# Side-chain swaps in a minibinder against an M67 family peptidase

The target is an M67 family peptidase from a Nitrososphaeria archaeon.

Target sequence: MVLKIKNEDLKKIINHCLESSPEECCGLLIGKKIQHEVIIERVKITKNIYPYDKRVGYVVDPLEYLEAEKEAEKEGLEVVGVYHSHIGSQPSPSMRDLEQAIPGYIYLILSVSYNLTFRAWIIEEEKKTFREEKIEII

Starting binder sequence: MKVKLSLDGKELELEFPDDTPDEEVLKTLEERFLELYEETGNPKWRRYAEVIRKVAENPELMEGFREVLKNSKSLPKNMRLLASAFSR

Backbone model:
């Protein structure tokens, strides 16, 4: 699969993660899946309500997630993924993330350090592994 | 109040009197996940039970989760997202 995202939407994500540092940030990717592509139509910035140290964890507000699903449905779209940041560590998911991840969702992980890097991942239900996906800026 | 949940190949449907406190609804759900853990031996069901306990213990999470309990499409996705987030 290929993740297609507009430059302006990627800028929103990057700015959100930079402004939130040294706390992790998170948000939702809204769009559609067509054949071998996940097309991001818009981004929803969400509040990190992790009840512990937000420098090492994130939780998307369940109500914001529910509201995003309802709004996407009205537009003929869906929540297709989640983004979040890591502060000072690699933009890669853990093995525990694999067991609980939503099958078919894109996980866009941004690493905030001296340089900002990011990678996109998908969980294949049958293989139970994260696969890195190409990001195409449109 | 009905809580419907299709999660990891299991179907749960719980029905509560309308005046059932949210804390009681969550406690029942936690117990059902622990039963699934006992039946299957799969630690993911214990992790889902832990998610429910953490939601009940944290007011900001509980406030948002109240509406999620009423939405059968969103509930399993929220459970997975929370379980992943808490596993780090």
């Amino acid at each position: 699969m290929v993740l297609k995202i507009k430059n302006e939407d990627l800028k929103k994500i990057i700015n959100h993660c930079l402004e939130s540092s040294p706390e992790e940030c998170c948000g939702l990717l809204i769009g559609k899946k067509i054949q071998h592509e996940v097309i991001i139509e818009r981004v929803k910035i969400t509040k990190n309500i992790y009840p512990y140290d937000k420098r090492v964890g994130y939780v998307v507000d369940p109500l914001e997630y529910l509201e995003a699903e309802k709004e996407a449905e009205k537009e003929g779209l869906e929540v297709v993924g989640v983004y979040h940041s890591h502060i000072g560590s690699q933009p890669s998911p853990s093995m525990r993330d694999l067991e609980q991840a939503i099958p078919g969702y894109i996980y866009l992980i941004l690493s905030v350090s001296y340089n900002l890097t990011f990678r996109a991942w998908i969980i294949e239900e049958e293989k139970k592994t994260f696969r890195e996906e190409k990001i195409e800026i449109i | 109040m009905k809580v419907k949940l299709s999660l990891d190949g299991k179907e749960l449907e719980l029905e509560f009197p309308d005046d059932t406190p949210d804390e009681e609804v969550l406690k029942t759900l936690e117990e059902r996940f622990l039963e699934l853990y006992e039946e299957t031996g799969n630690p993911k069901w214990r992790r889902y039970a832990e998610v429910i306990r953490k939601v009940a213990e944290n007011p900001e999470l509980m406030e948002g989760f109240r509406e999620v309990l009423k939405n059968s499409k969103s509930l399993p996705k929220n459970m997975r997202l929370l379980a992943s987030a808490f596993s780090r």

All structures and binding effects described here come from computation, not from measurement.

## p.Glu60Leu/p.Ala83Ile

In the starting binder, loop residue Glu60 forms a salt bridge with target Lys47 and rests against target Ile49, while Ala83 in helix 4 touches target Gln100. The design underperforms the start by a wide margin in silico. Neither Leu60 nor Ile83 holds a stable contact, and binder Tyr48 loses its hydrogen bond to target Gln100. The missing charge pair or the branched bulk at position 83 may be responsible.

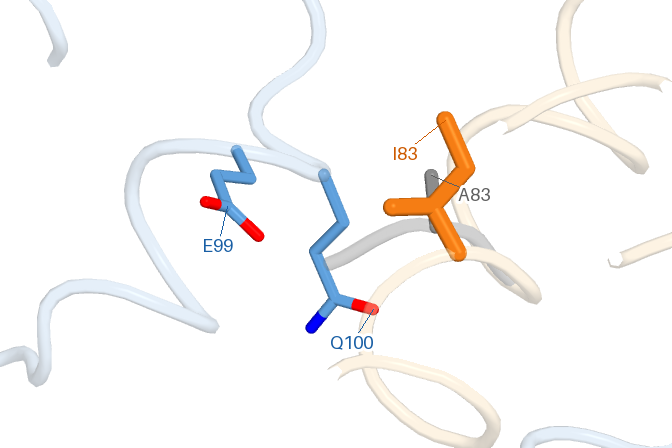
The p.Ala83Ile swap near target Glu99 and Gln100, with the old side chain gray, the new one orange and target residues blue. Throughout, dashed lines are the polar contacts of just the one model drawn; the description keeps to bonds found in a majority of the models.

## p.Ser84Glu/p.Phe86Tyr

Both swaps fall in helix 4, where Ser84 hydrogen-bonds to target Asp97 and Phe86 lies against target Tyr50, Pro51, Tyr52 and Val59. By the score, this design is far inferior to the start. Tyr86 keeps the same partners, but Glu84 presses against target Asp97 and Tyr107. Repulsion between the two carboxylates is the likelier cause, although the added hydroxyl is not tested alone.

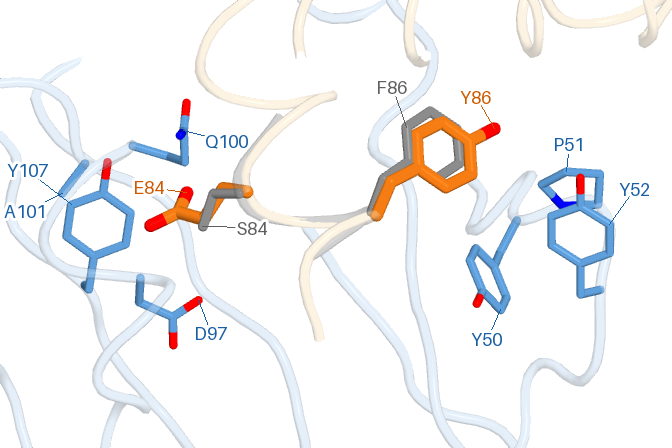
The p.Ser84Glu/p.Phe86Tyr swaps with target Tyr50, Pro51, Tyr52, Asp97 and Tyr107.

## p.Asn78Tyr/p.Arg80Val

Asn78 in helix 4 contacts target Pro62 and Tyr65. Nearby Arg80 hydrogen-bonds to the backbone of target Ala101 and touches Ile102 and Pro103. The design is about level with the start in silico and is not kept. Tyr78 adds a hydrogen bond to the target's Val60 backbone, and Val80 meets target Gln100, Ala101 and Ile102. These gains may offset lost contacts, including those of binder Leu61 with target Pro51 and binder Phe65 with target Pro62. The Tyr48 hydrogen bond also disappears here, so it seems dispensable.

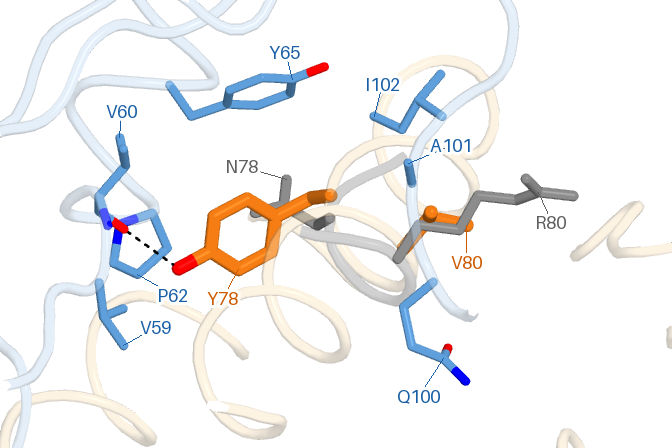
The p.Asn78Tyr/p.Arg80Val swaps with target Val60, Pro62, Tyr65, Ala101 and Ile102.

## p.Lys44Ile/p.Arg47Tyr

In helix 2, Lys44 only grazes target Gln100, while Arg47 pairs with target Glu99 but sits close to the like charge of target Arg96. The result is far inferior to the start by the score. No reliable binding pose emerges, so new contacts cannot be assigned. Bulky, more hydrophobic side chains may suit this polar stretch of the target poorly.

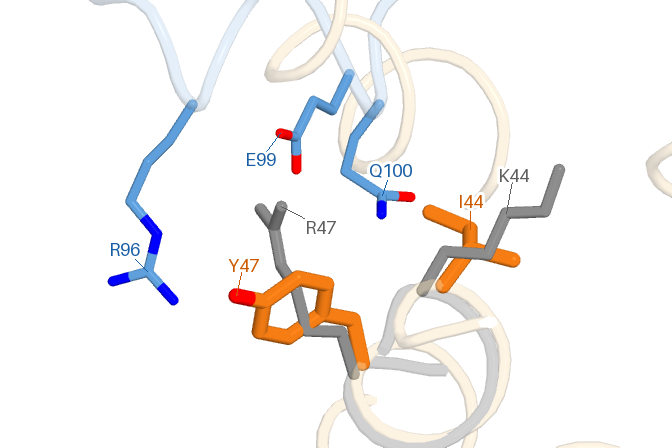
The p.Lys44Ile/p.Arg47Tyr swaps, laid onto the earlier pose, with target Arg96, Glu99 and Gln100.

## p.Ala85Val/p.Phe86Leu

Ala85 in helix 4 touches target Val59, and Phe86 covers that residue along with the target's Tyr50–Tyr52 loop. In silico, the design heavily underperforms the start. Its placement on the target is uncertain. Valine may crowd a site that fits a methyl group, and leucine lacks the flat ring that complements proline and tyrosine.

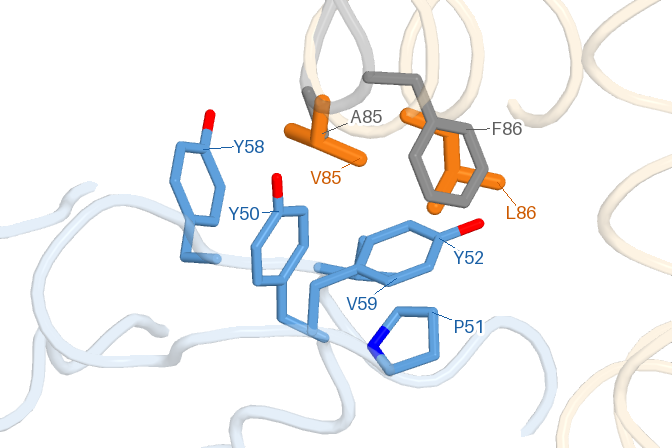
The p.Ala85Val/p.Phe86Leu swaps, laid onto the earlier pose, with target Tyr50, Pro51, Tyr52 and Val59.

## p.Lys44Arg/p.Arg47Gln

These swaps replace Lys44, at the edge of target Gln100, and Arg47, near target Arg96 and Glu99. The design outperforms the start in silico and becomes the current lead. Both new side chains hydrogen-bond to target Gln100, and neutral Gln47 removes the repulsion from Arg96, which may outweigh the lost salt bridge. Binder Lys54 and Lys77 also gain contacts with target Tyr52 and Tyr105, respectively, while binder Tyr48 releases Gln100. Neither swap can be credited alone.

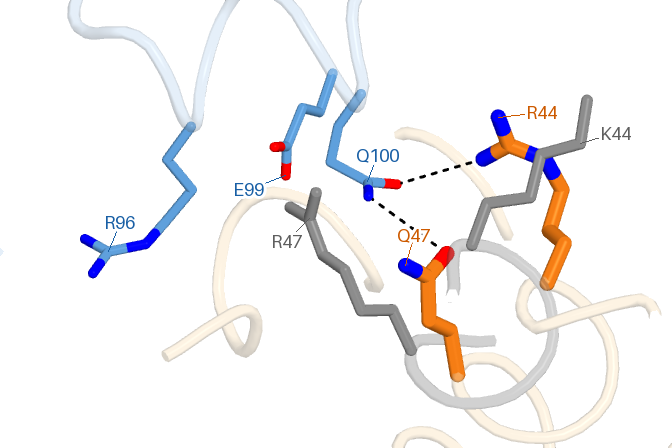
The p.Lys44Arg/p.Arg47Gln swaps with target Arg96, Glu99 and Gln100.

## p.Gly64Trp/p.Asn78Pro

In the current lead, loop residue Gly64 brushes target Leu63. Asn78 hydrogen-bonds to the backbone of target Pro62 and lies against target Tyr65. The score places this design far below the current lead, and no dependable pose is found. Proline probably disturbs helix 4, since it cannot donate a backbone hydrogen bond, and tryptophan may not fit a loop shaped around glycine.

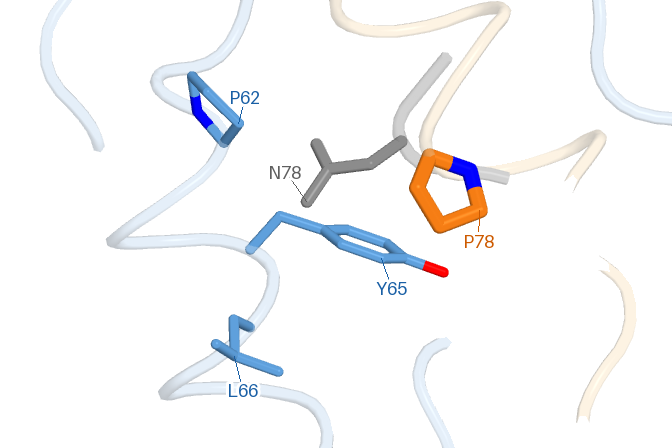
The p.Asn78Pro swap with target Pro62, Tyr65 and Leu66.

## p.Ser74Met/p.Phe86Trp

Ser74, early in helix 4, hydrogen-bonds to target Glu69, and Phe86 contacts target Tyr50, Pro51, Tyr52 and Val59. The design is markedly inferior by the score. Met74 trades the hydrogen bond for packing against target Tyr65, Leu66 and Glu69. Trp86 keeps Tyr50 and Val59 but loses Pro51 and Tyr52, suggesting that the larger ring fits poorly. Binder Lys77 also leaves target Ile102 and Tyr105 and pairs with Glu69.

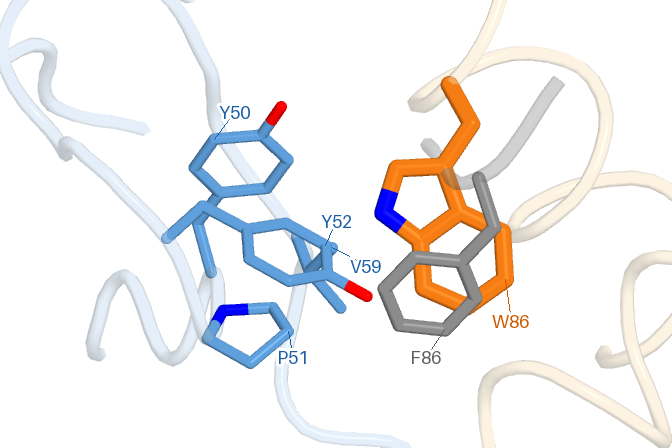
The p.Phe86Trp swap with target Tyr50, Pro51, Tyr52 and Val59.

## p.Phe65Leu/p.Lys77Tyr

Phe65 in helix 3 rests on target Pro62, and Lys77 in helix 4 runs along target Tyr65, Ile102 and Tyr105. This pair greatly underperforms the current lead in silico and yields no trustworthy pose. Leucine may cover the proline less well, while a rigid tyrosine may not follow the path of the flexible lysine.

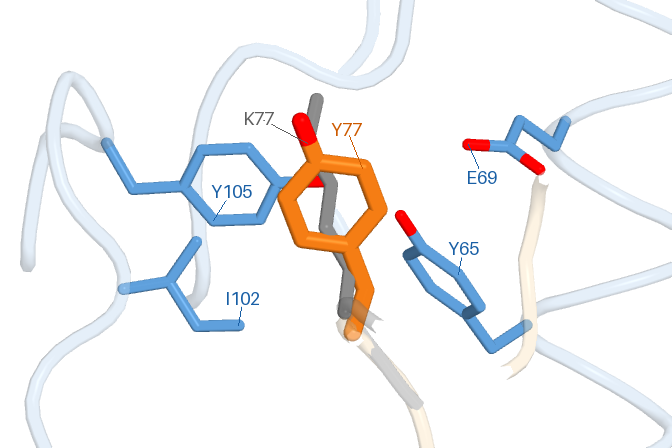
The p.Lys77Tyr swap with target Tyr65, Glu69, Ile102 and Tyr105.

## p.Ser74Glu/p.Arg80Lys

Ser74 hydrogen-bonds to target Glu69, while Arg80 bonds to the target's Ala101 backbone and touches Ile102. By the score, the design is much inferior to the current lead. The pose is unresolved, but Glu74 would put a negative charge beside Glu69. That seems a likelier problem than losing arginine, which valine replaced without net cost in an earlier pair.

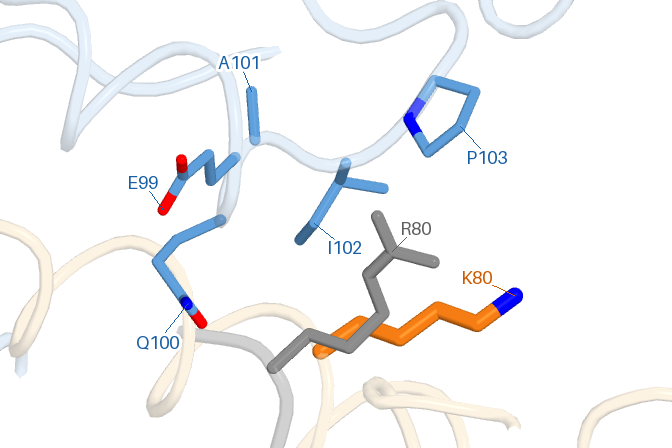
The p.Arg80Lys swap with target Gln100, Ala101, Ile102 and Pro103.

## p.Arg44Met/p.Phe65Leu

Arg44 hydrogen-bonds to target Gln100, and Phe65 contacts target Pro62. In silico, this design underperforms severely. The binder shifts, bringing Met44 against target Pro51 and leaving Leu65 without a lasting partner. Both designs containing Leu65 fare badly, as do both with a nonpolar residue at position 44, so either loss could explain the shift.

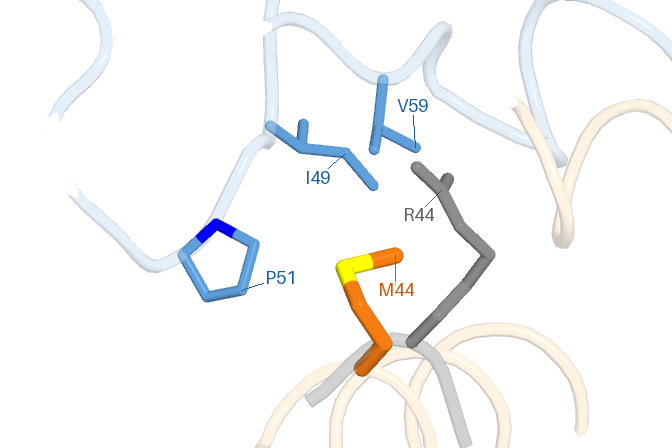
The p.Arg44Met swap, with the old binder laid onto the new pose, near target Ile49, Pro51 and Val59.

## p.Ala83Gln/p.Arg88Trp

In the current lead, Ala83 makes only slight contact with target Gln100, as does the terminal Arg88 with target Arg96. The design proves far inferior by the score. Gln83 packs against Gln100, but Trp88 finds no stable partner and binder Ser87 loses its backbone hydrogen bond to Arg96. Larger side chains may unsettle this end of helix 4, though the contacts explain the size of the drop only partly.

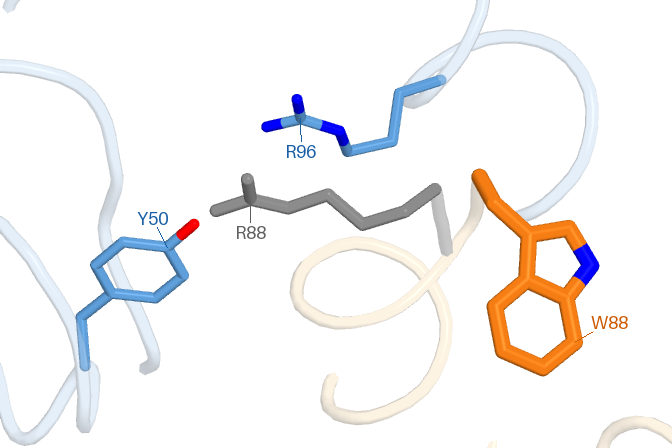
The p.Arg88Trp swap with target Tyr50 and Arg96.

## p.Tyr48Gln/p.Asn71His

Tyr48 in helix 2 has no persistent target contact in the current lead, and loop residue Asn71 touches target Leu66. The design is superior by the score and takes over as the current lead. Gln48 likewise stays free of the target, while His71 contacts both Leu66 and target Lys70. Binder Ala83 settles against target Gln100, and binder Lys54 loses its bond to target Tyr52. The wider reach of the histidine ring plausibly helps, but an indirect effect of Gln48 remains possible.

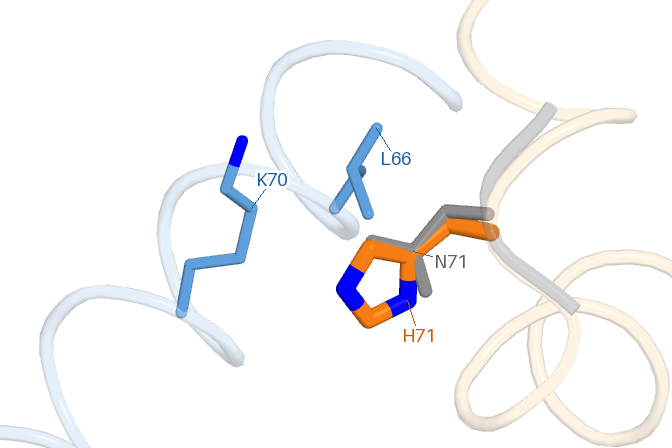
The p.Asn71His swap with target Leu66 and Lys70.

## p.Ser87Asn/p.Arg88Gln

Ser87 hydrogen-bonds through its backbone to target Arg96, and Arg88 lightly touches target Glu24, Tyr58, His84, Arg96 and Asp97. The design underperforms the current lead in silico. Asn87 preserves the backbone bond, whereas Gln88 only skims Arg96 and Asp97. Losing a positive charge near the target's Glu24 and Asp97 may weaken predicted binding.

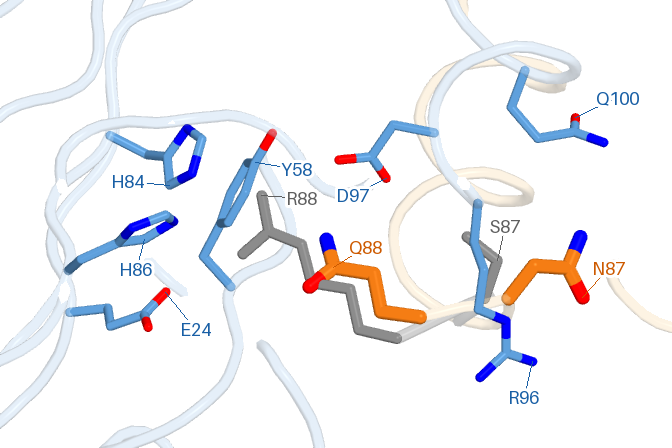
The p.Ser87Asn/p.Arg88Gln swaps with target Glu24, Tyr58, His84, Arg96 and Asp97.

## p.Val68Leu/p.Ser84Ala

Val68 in helix 3 sits against target Pro62 and Leu63, and Ser84 lies against target Gln100. This design is inferior by a large margin in the score, with no credible pose. The longer leucine may disrupt a close fit, and alanine lacks the hydroxyl that bonded to target Asp97 in the starting binder.

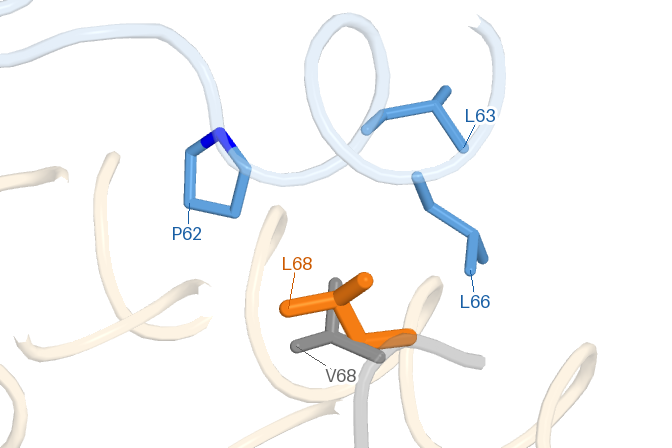
The p.Val68Leu swap with target Pro62, Leu63 and Leu66.

## p.Gln47Asp/p.Ser84Ala

Gln47 hydrogen-bonds to target Gln100, which Ser84 also touches. The design sharply underperforms the current lead in silico and cannot be placed with confidence. Aspartate is shorter than glutamine and would bring a negative charge near target Glu99. Ala84 appears in two such designs, which casts suspicion on it without isolating its effect.

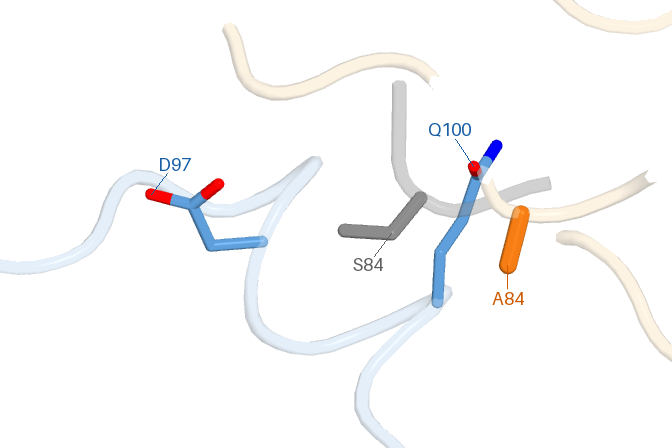
The p.Ser84Ala swap with target Asp97 and Gln100.

## p.Glu67Arg/p.Val68Leu

In helix 3, Glu67 glances off target Leu63 and Leu66, while Val68 contacts target Pro62 and Leu63. By the score, the design is greatly inferior. The binder adopts a different pose, with Arg67 forming a salt bridge to target Asp61 and Leu68 moving onto target Leu66. The new charge pair apparently does not compensate for leaving the original arrangement.

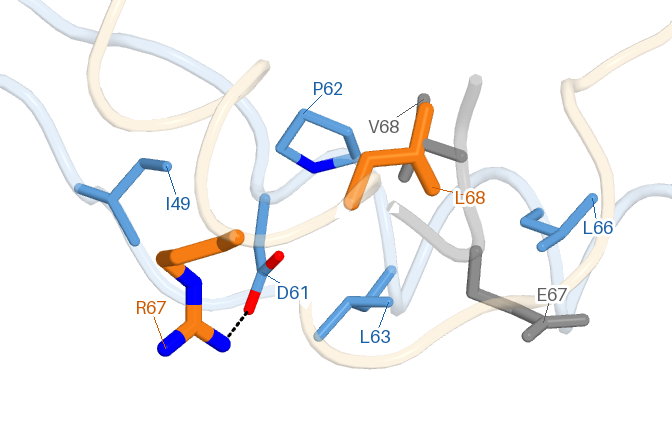
The p.Glu67Arg/p.Val68Leu swaps with target Asp61, Pro62, Leu63 and Leu66.

## p.Lys73Leu/p.Leu82Tyr

Binder Lys73, in a loop, forms a salt bridge with target Glu73, and Leu82 in helix 4 rests on target Pro62. The pair underperforms the current lead substantially in silico, leaving the pose undetermined. Leucine cannot keep the salt bridge, and tyrosine may be too large for the space beside Pro62.

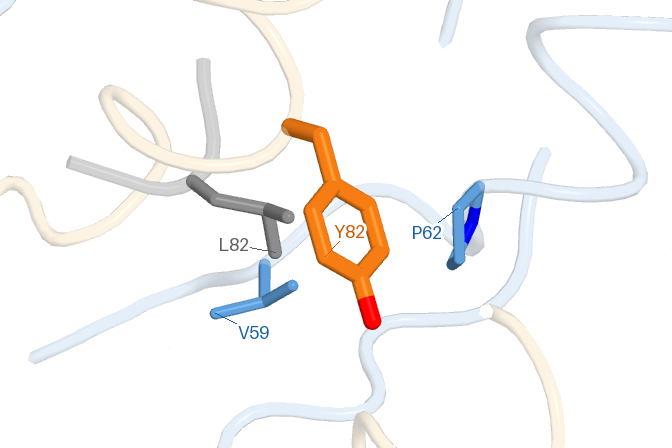
The p.Leu82Tyr swap with target Val59 and Pro62.

## The final design

The best design overall carries p.Lys44Arg/p.Arg47Gln/p.Tyr48Gln/p.Asn71His. It outperforms the start in silico, and its interface is predicted with confidence. In this model, binder Arg44 forms a salt bridge with target Glu125, while binder Gln47 keeps its hydrogen bond to target Gln100.

Final binder sequence: MKVKLSLDGKELELEFPDDTPDEEVLKTLEERFLELYEETGNPRWRQQAEVIRKVAENPELMEGFREVLKHSKSLPKNMRLLASAFSR

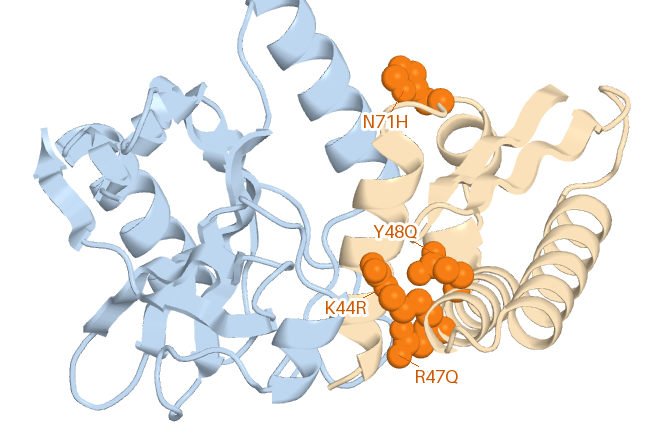
The whole final complex, with the target pale blue, the binder pale orange and the side chains that differ from the start as orange spheres.

## What the target wants from a binder

Because every design pairs two swaps, preferences at single positions are inferences. The predictions favor keeping helix 4 as the core of the interface. Binder Phe86 supplies a ring for target Pro51 and Tyr52, small Ala85 fits against target Val59, and Lys77 and Leu81 cover target Tyr65 and Ile102. Around target Pro62, the favored binder residues are aromatic Phe65 and aliphatic Val68 and Leu82, at their existing sizes. Positions 78 and 80 appear more tolerant, accepting tyrosine and valine together.

Near target Gln100, the predictions favor a long, positive side chain at binder position 44, a neutral amide at 47, and small residues at 83 and 84, with serine at the latter. At the margins, they favor binder His71 against target Leu66 and Lys70, binder Lys73 opposite target Glu73, and retaining Glu60, Ser74 and Arg88 on the binder. They disfavor acidic side chains beside target Glu69, Asp97 or Glu99, proline within helix 4, and extra bulk where a small residue already fits.